Reshaping a nanobody against an Acinetobacter protein

The starting design is a nanobody of 120 residues, modelled against two helical stretches and an adjoining loop of ABC-three component system middle component 6, from Acinetobacter.

Target sequence: MLILTERNPETSLYYLGSEILKILSEQDGDLYLSEIYKLISKKNIIGLNRVILSLDWLFMIGLVEESEQGKITLCT

Starting nanobody: QVKLQQSGGGLVQPGGSLRLSCAASESIPFPPSEGWYRQAPGNQRELVATIPRNGKPHYADSVKGRFTISRDNAKNTVYLQMNNLEPGDTAVYYCNLIALDISLDLLGYWGQGTQVTVSS

Backbone model:
Amino acid sequence: MLILTERNPETSLYYLGSEILKILSEQDGDLYLSEIYKLISKKNIIGLNRVILSLDWLFMIGLVEESEQGKITLCT
Amino acid sequence: QVKLQQSGGGLVQPGGSLRLSCAASESIPFPPSEGWYRQAPGNQRELVATIPRNGKPHYADSVKGRFTISRDNAKNTVYLQMNNLEPGDTAVYYCNLIALDISLDLLGYWGQGTQVTVSS
């Protein structure tokens, strides 16, 4: 994913990325995208596309990976 | 407080090569990733390459096969080797280090930027 917005996308990605990592850490395991979206939506007004973009960024920087079952897992 | 010091930019002819360096002032515990971004005038900043601690480097499609990112852990330095440069590679290049703190908050550190100019 490229950072292509005129807003400060690094700030938004950092915040949303941190929230995703905390969710993964707290849930003691791997989560599907739908589960991550459901949990993050409890605290944030956010569309699914933004969550997908943040996850793509986390994949590219090596903080998450996809498990064999298609779940998303923390790589820290 | 981490400082990132960049070096290695400049003016080069098309087809030429440059190597960018980015030295961190100290080792950061649990650094998850380092990378290079670039911004041409009138454009948004775009990802060029990342080198995650425990994975393979990722490259933008426009630079695959021409650019190589690497890391020297002993020197706390990340490099970007840029070969076969094109005028479209002209931009200010920024190195970036992304770290996690103990609370899983992402922290970003940026270098000062270095101009790369590929003149036709």
């Amino acid at each position: 994913m490229l950072i292509l917005t005129e807003r400060n996308p690094e700030t938004s990605l950092y915040y949303l990325g941190s929230e995703i990592l905390k969710i993964l850490s707290e849930q003691d395991g791997d989560l599907y995208l739908s589960e991550i979206y459901k949990l993050i939506s409890k605290k944030n007004i956010i569309g699914l596309n933004r969550v997908i973009l943040s996850l793509d960024w986390l994949f590219m920087i090596g903080l998450v990976e996809e498990s064999e079952q298609g779940k998303i897992t923390l790589c820290t | 407080q981490v400082k990132l010091q960049q070096s290695g930019g400049g003016l080069v002819q098309p087809g030429g090569s440059l190597r960018l360096s980015c030295a961190a002032s100290e080792s950061i515990p649990f650094p998850p990733s380092e990378g290079w971004y670039r911004q041409a005038p009138g454009n948004q900043r775009e990802l060029v390459a990342t080198i995650p601690r425990n994975g393979k480097p990722h490259y933008a499609d426009s630079v695959k096969g021409r650019f190589t990112i690497s890391r020297d852990n002993a020197k706390n330095t990340v490099y970007l080797q840029m070969n076969n440069l094109e005028p479209g590679d002209t931009a200010v290049y920024y190195c970036n280090l992304i770290a996690l703190d103990i609370s899983l908050d992402l922290l970003g550190y940026w270098g000062q930027g270095t101009q790369v100019t590929v003149s036709s």

Numbering runs sequentially along each chain and follows no antibody scheme. The nanobody's CDR3 loop lies against target Tyr14, Gly17, Ser18, Leu21, Lys22, Trp57 and Ile61. CDR1 and CDR2 meet the target from Met60 to Leu63, while framework residues touch target Ile3, Thr5 and Met60.

The structures are computed, and every effect on binding reflects a prediction model's judgement of the interface, with nothing measured. Each round makes its replacements in the template, meaning the best design so far. Replaced residues always belong to the nanobody.

The first round changes Leu104 to Asn and Gly108 to Phe, both in CDR3. Leu104 rests against target Lys22, and Gly108 grazes target Tyr14. What is your best estimate: does the pair strengthen, weaken or preserve binding? It weakens it, by this prediction, so the template stays. The model cannot place the variant with confidence. Either the lost hydrophobic contact or the added ring could be responsible.

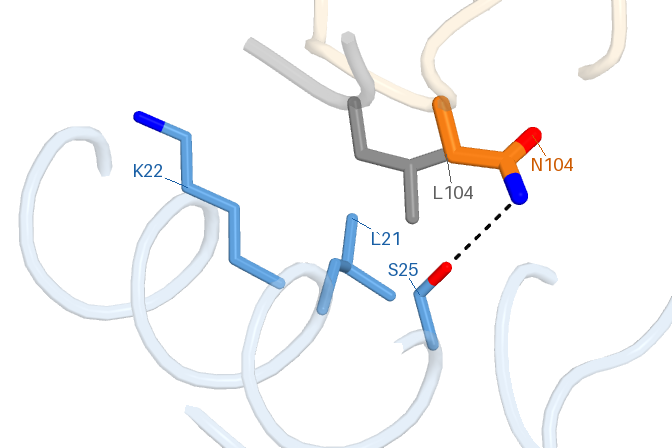
Leu104 to Asn near target Leu21, Lys22 and Ser25, with the old side chain gray, the new one orange and target residues blue. These views use one predicted model apiece and draw its polar contacts as dashes; the description keeps to bonds found in a majority of the models.

Next come Arg53 to Leu in CDR2 and Leu100 to Gln in CDR3. Arg53 has no regular partner, while Leu100 sits against target Leu21. Is this variant going to bind worse? Yes, far worse in the prediction, and it is dropped. No reliable pose emerges. A polar amide is plausibly a poor neighbour for the target's leucine, though removing the arginine may matter too.

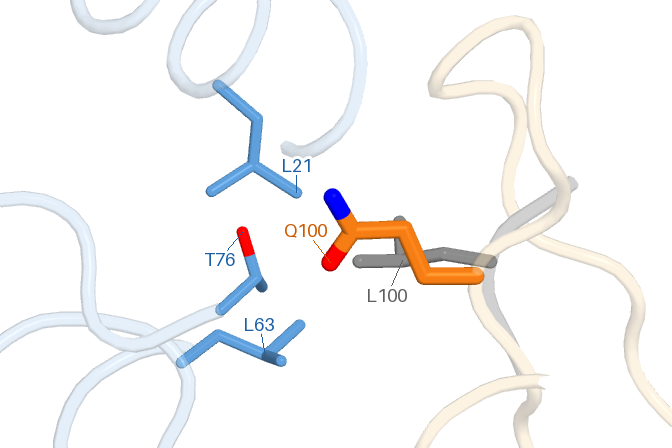
Leu100 to Gln, overlaid on the template's pose, with target Leu21, Leu63 and Thr76.

Ser33 in CDR1 touches target Ile61 and hydrogen bonds to its backbone, and Pro52 in CDR2 leans on target Gly62. Any binding penalty from Ser33 to Val with Pro52 to Ser? Yes, a penalty is predicted, and neither is kept. The variant's placement is uncertain. Valine has no hydroxyl to offer the target's backbone, and serine gives up proline's nonpolar ring, so both are suspects.

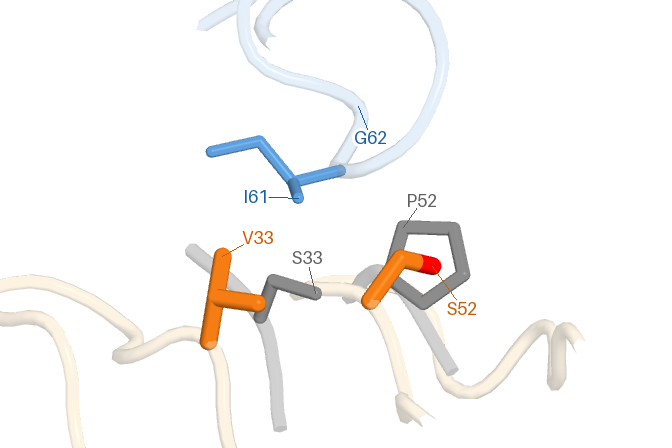
Ser33 to Val and Pro52 to Ser beside target Ile61 and Gly62.

Now Pro32 to Gln in CDR1 accompanies Leu104 to Asn. The old residues contact target Leu63 and Lys22, respectively. Does this affect how the nanobody binds? It doesn't appear to in the model, and the template stands. Gln32 still reaches target Leu63, whereas Asn104 only brushes target Ser18 and Lys22. Nanobody Asn54 picks up target Thr76, and nanobody Asn96 loses its hydrogen bond to target Tyr14. Since Asn104 is tolerated here, Phe108 becomes the likelier cause of the first round's loss.

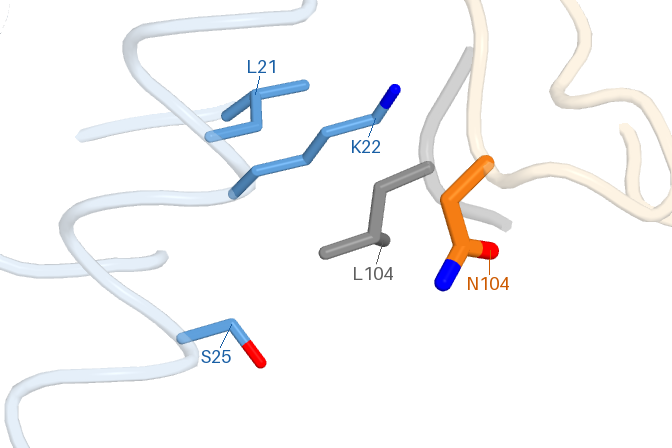
Leu104 to Asn with target Leu21, Lys22 and Ser25.

Leu106 in CDR3 nestles among target Tyr14, Gly17, Leu21 and Trp57, and its backbone hydrogen bonds to target Ser18. Pro32 lies on target Leu63. Would you expect Pro32 to Asp with Leu106 to Pro to strengthen, weaken or preserve binding? They weaken it greatly, by this estimate, and are discarded. The model finds no convincing arrangement. Proline lacks a backbone NH and leucine's reach, and aspartate brings charge to a nonpolar contact, so either could be damaging.

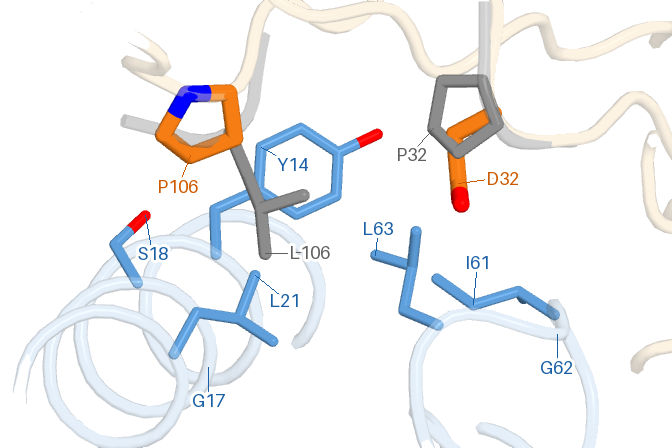
Leu106 to Pro and Pro32 to Asp, overlaid on the template's pose, with target Tyr14, Ser18, Leu21 and Leu63.

In CDR3, Ser103 makes only glancing contact with target Lys22, as Gly108 does with target Tyr14. Will a variant with Ser103 to Phe and Gly108 to Arg bind worse? Yes, it is predicted to be much worse, leaving the template unchanged. Its pose is unresolved. Both replacements add bulk, and the loop may need glycine's small size or backbone freedom at 108.

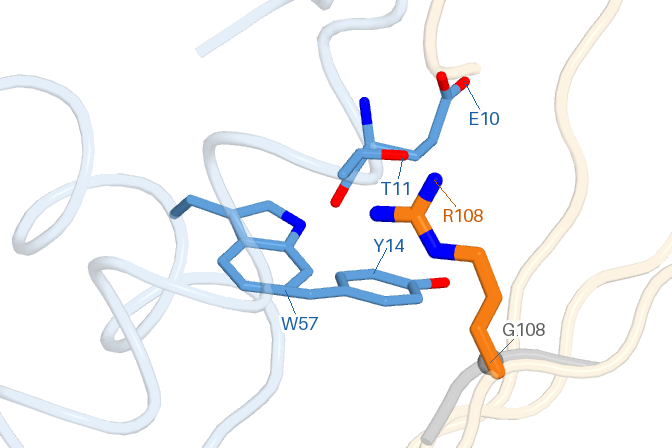
Gly108 to Arg, overlaid on the template's pose, with target Glu10, Thr11, Tyr14 and Trp57.

The next round pairs Lys56 to Arg in CDR2 with Asp105 to Asn in CDR3. Lys56 has no lasting target contact, and Asp105 forms a salt bridge with target Lys22. Is there a binding penalty? None; the prediction is a bonus, and this variant becomes the template. Asn105 hydrogen bonds to the same lysine, while Arg56 also finds no regular partner. A neutral amide may serve the lysine at less cost in shedding water, but the gain belongs to the pair.

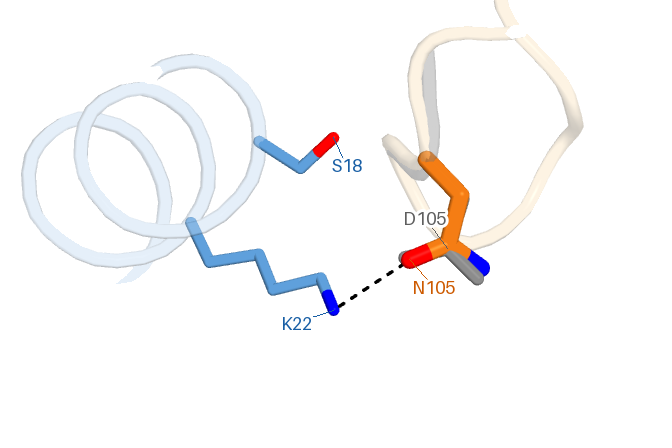
Asp105 to Asn near target Ser18 and Lys22.

Ile98 in CDR3 presses against target Tyr14, Trp57 and Ile61. Can you tell whether Ile98 to Val, on its own, affects binding? It seems to: predicted binding improves, and Val98 is carried forward. Valine keeps both aromatic partners but lets go of target Ile61, and nanobody Leu104 loses touch with target Leu21. Those losses do not explain the gain, though a slightly smaller branched side chain may sit more comfortably against the rings.

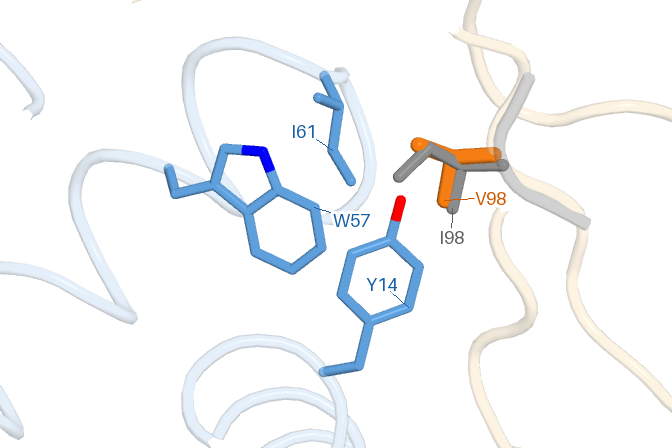
Ile98 to Val among target Tyr14, Trp57 and Ile61.

Leu104 still rests on target Lys22, and its CDR3 neighbour Leu107 skims target Tyr14. By your estimate, do Leu104 to His and Leu107 to Arg strengthen, weaken or preserve binding? They weaken it sharply in the model and are left behind. Yet His104 contacts target Leu21, Lys22 and Ser25, and Arg107 still skims the tyrosine. Nanobody Ser33 gains a hydrogen bond to the backbone of target Ile61, and nanobody Leu100 gains contact with target Leu21. The contacts offer no explanation for the loss.

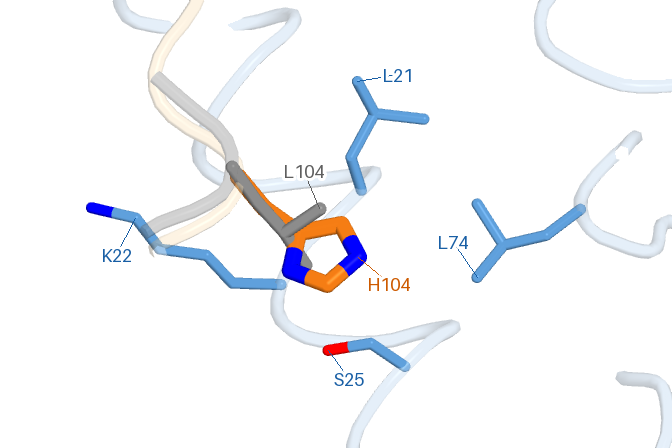
Leu104 to His with target Leu21, Lys22, Ser25 and Leu74.

Also in CDR3, Ile102 has no consistent target partner, and Leu107 has only its light touch on target Tyr14. Is the variant with Ile102 to Gly and Leu107 to Tyr going to bind worse? No, better according to the prediction, and both join the template. Gly102 remains without a partner, and Tyr107 hardly meets the target's tyrosine. Elsewhere, nanobody Val98 gains target Ile61 and nanobody Leu104 regains target Leu21, while nanobody Pro52 slips from target Ile61. The benefit may come indirectly, through how the loop settles.

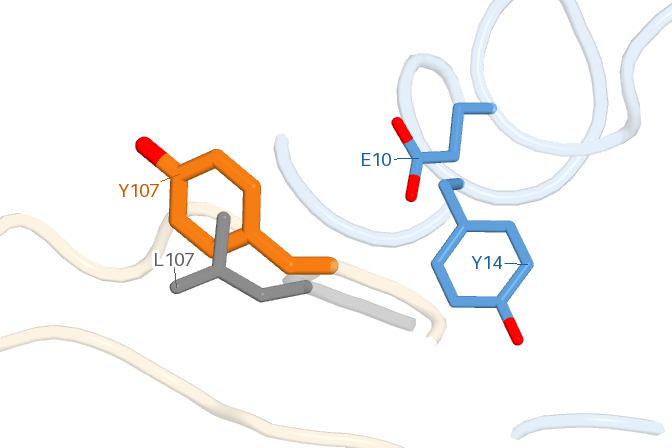
Leu107 to Tyr near target Glu10 and Tyr14.

Val98 now lies against target Trp57 and Ile61, with Gly108 at the edge of target Tyr14. Any cost to binding from Val98 to Pro with Gly108 to Phe? Yes, a heavy predicted cost, so the template holds. The model gives no dependable pose. Proline could distort the backbone at the base of CDR3, and a large side chain at 108 again accompanies a loss.

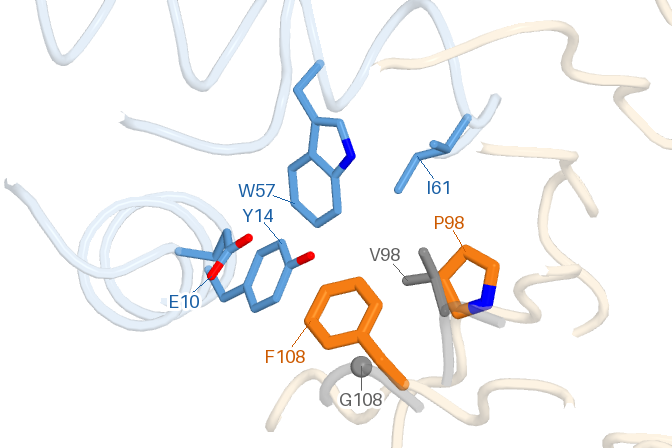
Gly108 to Phe and Val98 to Pro with target Glu10, Tyr14, Trp57 and Ile61.

In CDR2, Thr50 hydrogen bonds to the backbone of target Met60, while Pro52 only brushes target Met60, Ile61 and Gly62. Do Thr50 to Trp and Pro52 to Ile affect binding? They seem to: computed binding improves, giving a new template. Trp50 retains a hydrogen bond to that backbone and also lies against the methionine, and Ile52 settles on target Ile61. Nanobody His58 releases target Met60, and nanobody Val98 releases target Ile61. Together the larger side chains probably cover this nonpolar patch better, with tryptophan's ring NH able to stand in for threonine's hydroxyl.

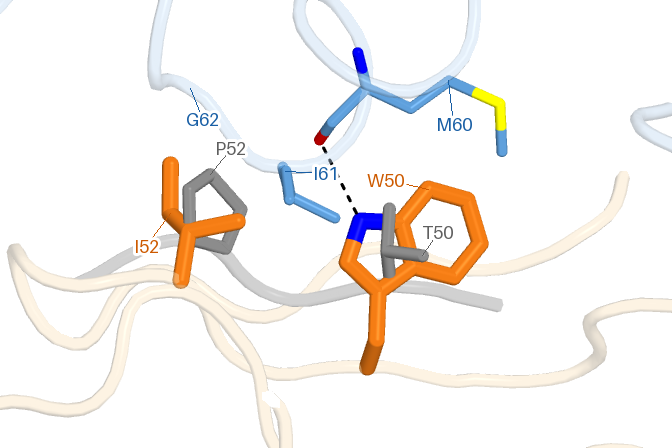
Thr50 to Trp and Pro52 to Ile against target Met60, Ile61 and Gly62.

Ser33 touches target Ile61, and Leu106 occupies its hollow among target Tyr14, Gly17, Leu21 and Trp57. What would you estimate for Ser33 to Gln with Leu106 to Trp: stronger, weaker or similar binding? Much weaker, by this prediction, and both are rejected. The variant cannot be placed reliably. Each side chain grows considerably, so crowding at either site is plausible.

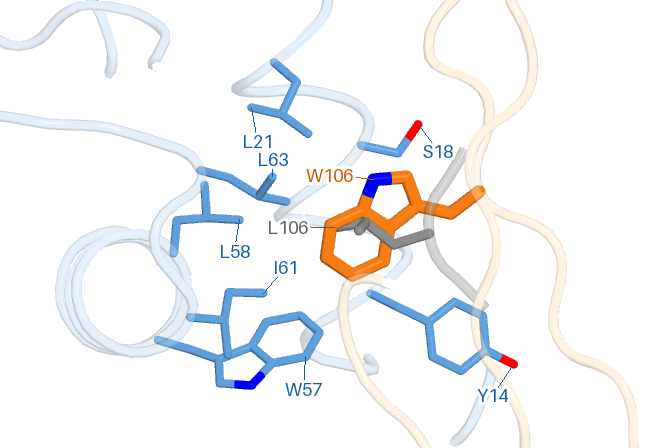
Leu106 to Trp with target Tyr14, Leu21, Trp57 and Ile61.

Another round combines Arg53 to Ser with Leu106 to Ile. Arg53 now grazes target Leu63, and Leu106 has its usual partners, including the backbone bond to target Ser18. Will this variant bind worse? Yes, it is predicted to, and the template is retained. Ile106 keeps all those contacts and also packs against target Ser18, but Ser53 has no regular partner and nanobody Val98 loses target Tyr14. Isoleucine's branching near the backbone may shift the loop, although losing the arginine could contribute.

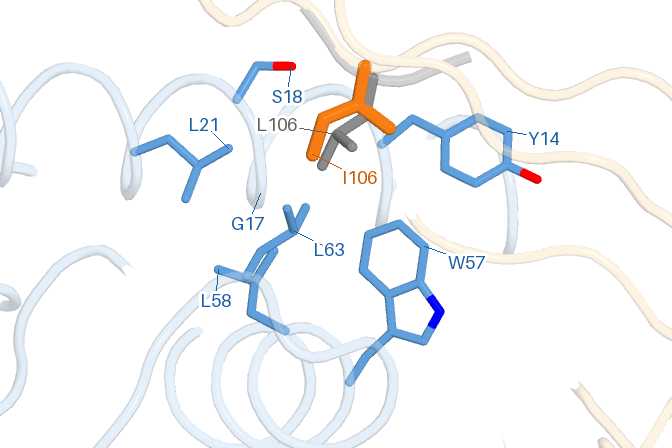
Leu106 to Ile among target Tyr14, Gly17, Ser18, Leu21 and Trp57.

Ile52 sits on target Ile61, and Gly108 just reaches target Tyr14. Any penalty from Ile52 to Asp with Gly108 to Asp? Yes, a large one in the model, and neither carries forward. No trustworthy pose is found. A carboxylate is likely costly against the target's isoleucine, and position 108 once more gives up its glycine.

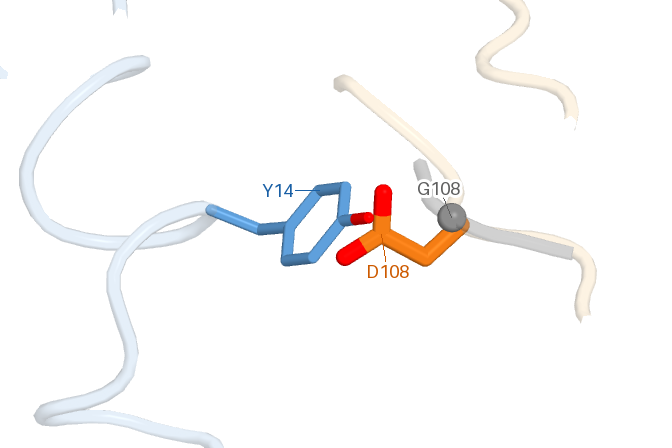
Gly108 to Asp, overlaid on the template's pose, beside target Tyr14.

Pro32 contacts target Leu63, while Tyr107 lightly touches target Tyr14. Can you tell whether Pro32 to Phe with Tyr107 to Arg affects binding? It seems to: predicted binding weakens greatly, so the template stays. Phe32 makes no stable target contact, Arg107 remains marginal, and nanobody Ile52 adds target Gly62. Losing the contact with target Leu63 may hurt, but arginine at 107 has now featured in two steep declines.

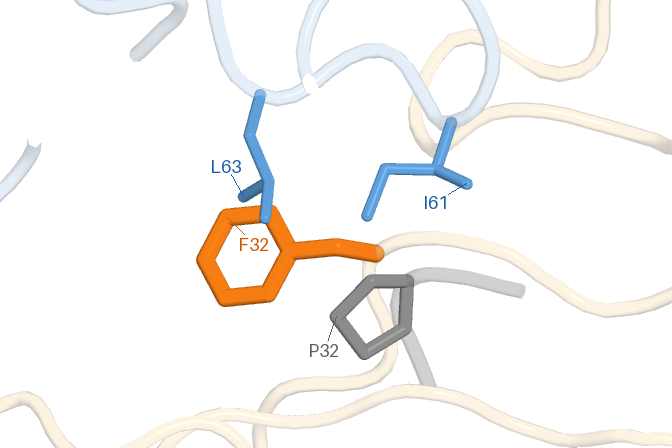
Pro32 to Phe near target Ile61 and Leu63.

Leu106 to Phe is tried alone, at the site lined by target Tyr14, Gly17, Leu21 and Trp57. Does it strengthen, weaken or preserve binding? It weakens it, by this estimate, and leucine stays. Phe106 keeps the old contacts and extends to target Ser18, Leu58, Ile61 and Leu63. Nanobody Leu100 gains target Leu21 and the backbone of nanobody Leu104 bonds to target Ser18, but nanobody Pro32 loses target Leu63. The ring may be wedging the surfaces out of their preferred fit, despite touching more.

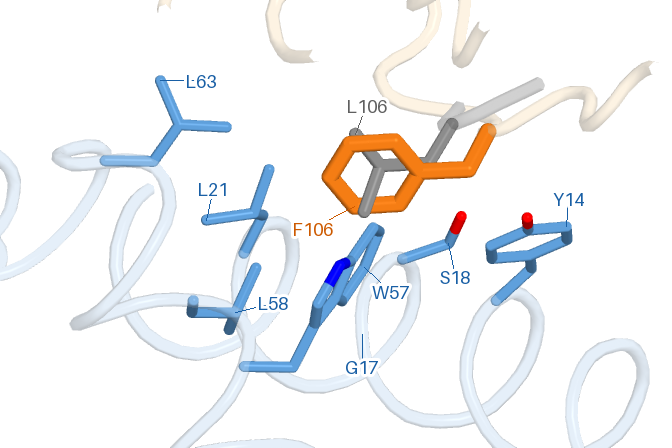
Leu106 to Phe among target Tyr14, Leu21, Trp57, Leu58 and Leu63.

The best design is the template formed when Thr50 to Trp and Pro52 to Ile were added. It also carries Lys56 to Arg, Ile98 to Val, Ile102 to Gly, Asp105 to Asn and Leu107 to Tyr. Its predicted binding is far better than the starting design's, and the model is confident in the interface.

Final nanobody: QVKLQQSGGGLVQPGGSLRLSCAASESIPFPPSEGWYRQAPGNQRELVAWIIRNGRPHYADSVKGRFTISRDNAKNTVYLQMNNLEPGDTAVYYCNLVALDGSLNLYGYWGQGTQVTVSS

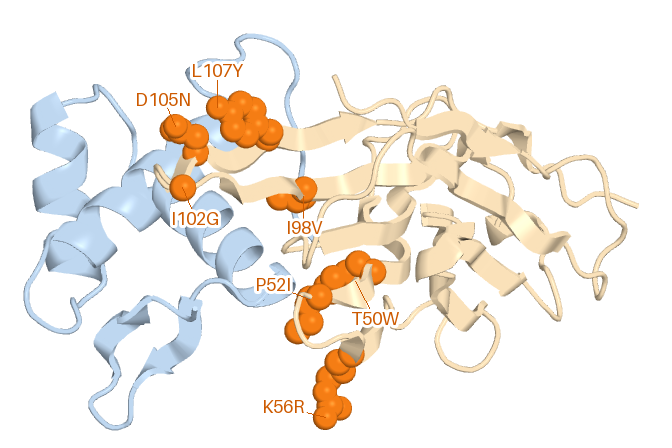
The final complex, with the target pale blue, the nanobody pale orange and side chains that differ from the start as orange spheres.

The predictions favor moderately sized hydrophobic side chains on the target's helices. Leucine at nanobody position 106 fits among target Tyr14, Gly17, Leu21 and Trp57, with its backbone bonded to target Ser18, and valine at 98 suits target Tyr14 and Trp57. Around them, nanobody Asn96 hydrogen bonds to target Tyr14, nanobody Leu104 covers target Leu21 and Lys22, and nanobody Asn105 meets that lysine without needing a charge.

On the target's Met60 to Leu63 stretch, the predictions favor nonpolar cover that preserves the hydrogen bond to the backbone of Met60. Nanobody Trp50 and Ile52 supply this, supported by Leu47, a small Ser33 and Pro32.

The clearest thing to avoid is phenylalanine at nanobody position 106. Other replacements there, proline at 98, larger residues at 33, aspartate at 32 or 52, glutamine at 100, arginine at 107 and each departure from Gly108 also accompany predicted losses, though always alongside another change. For this target, a good modelled fit counts for more than extra contacts.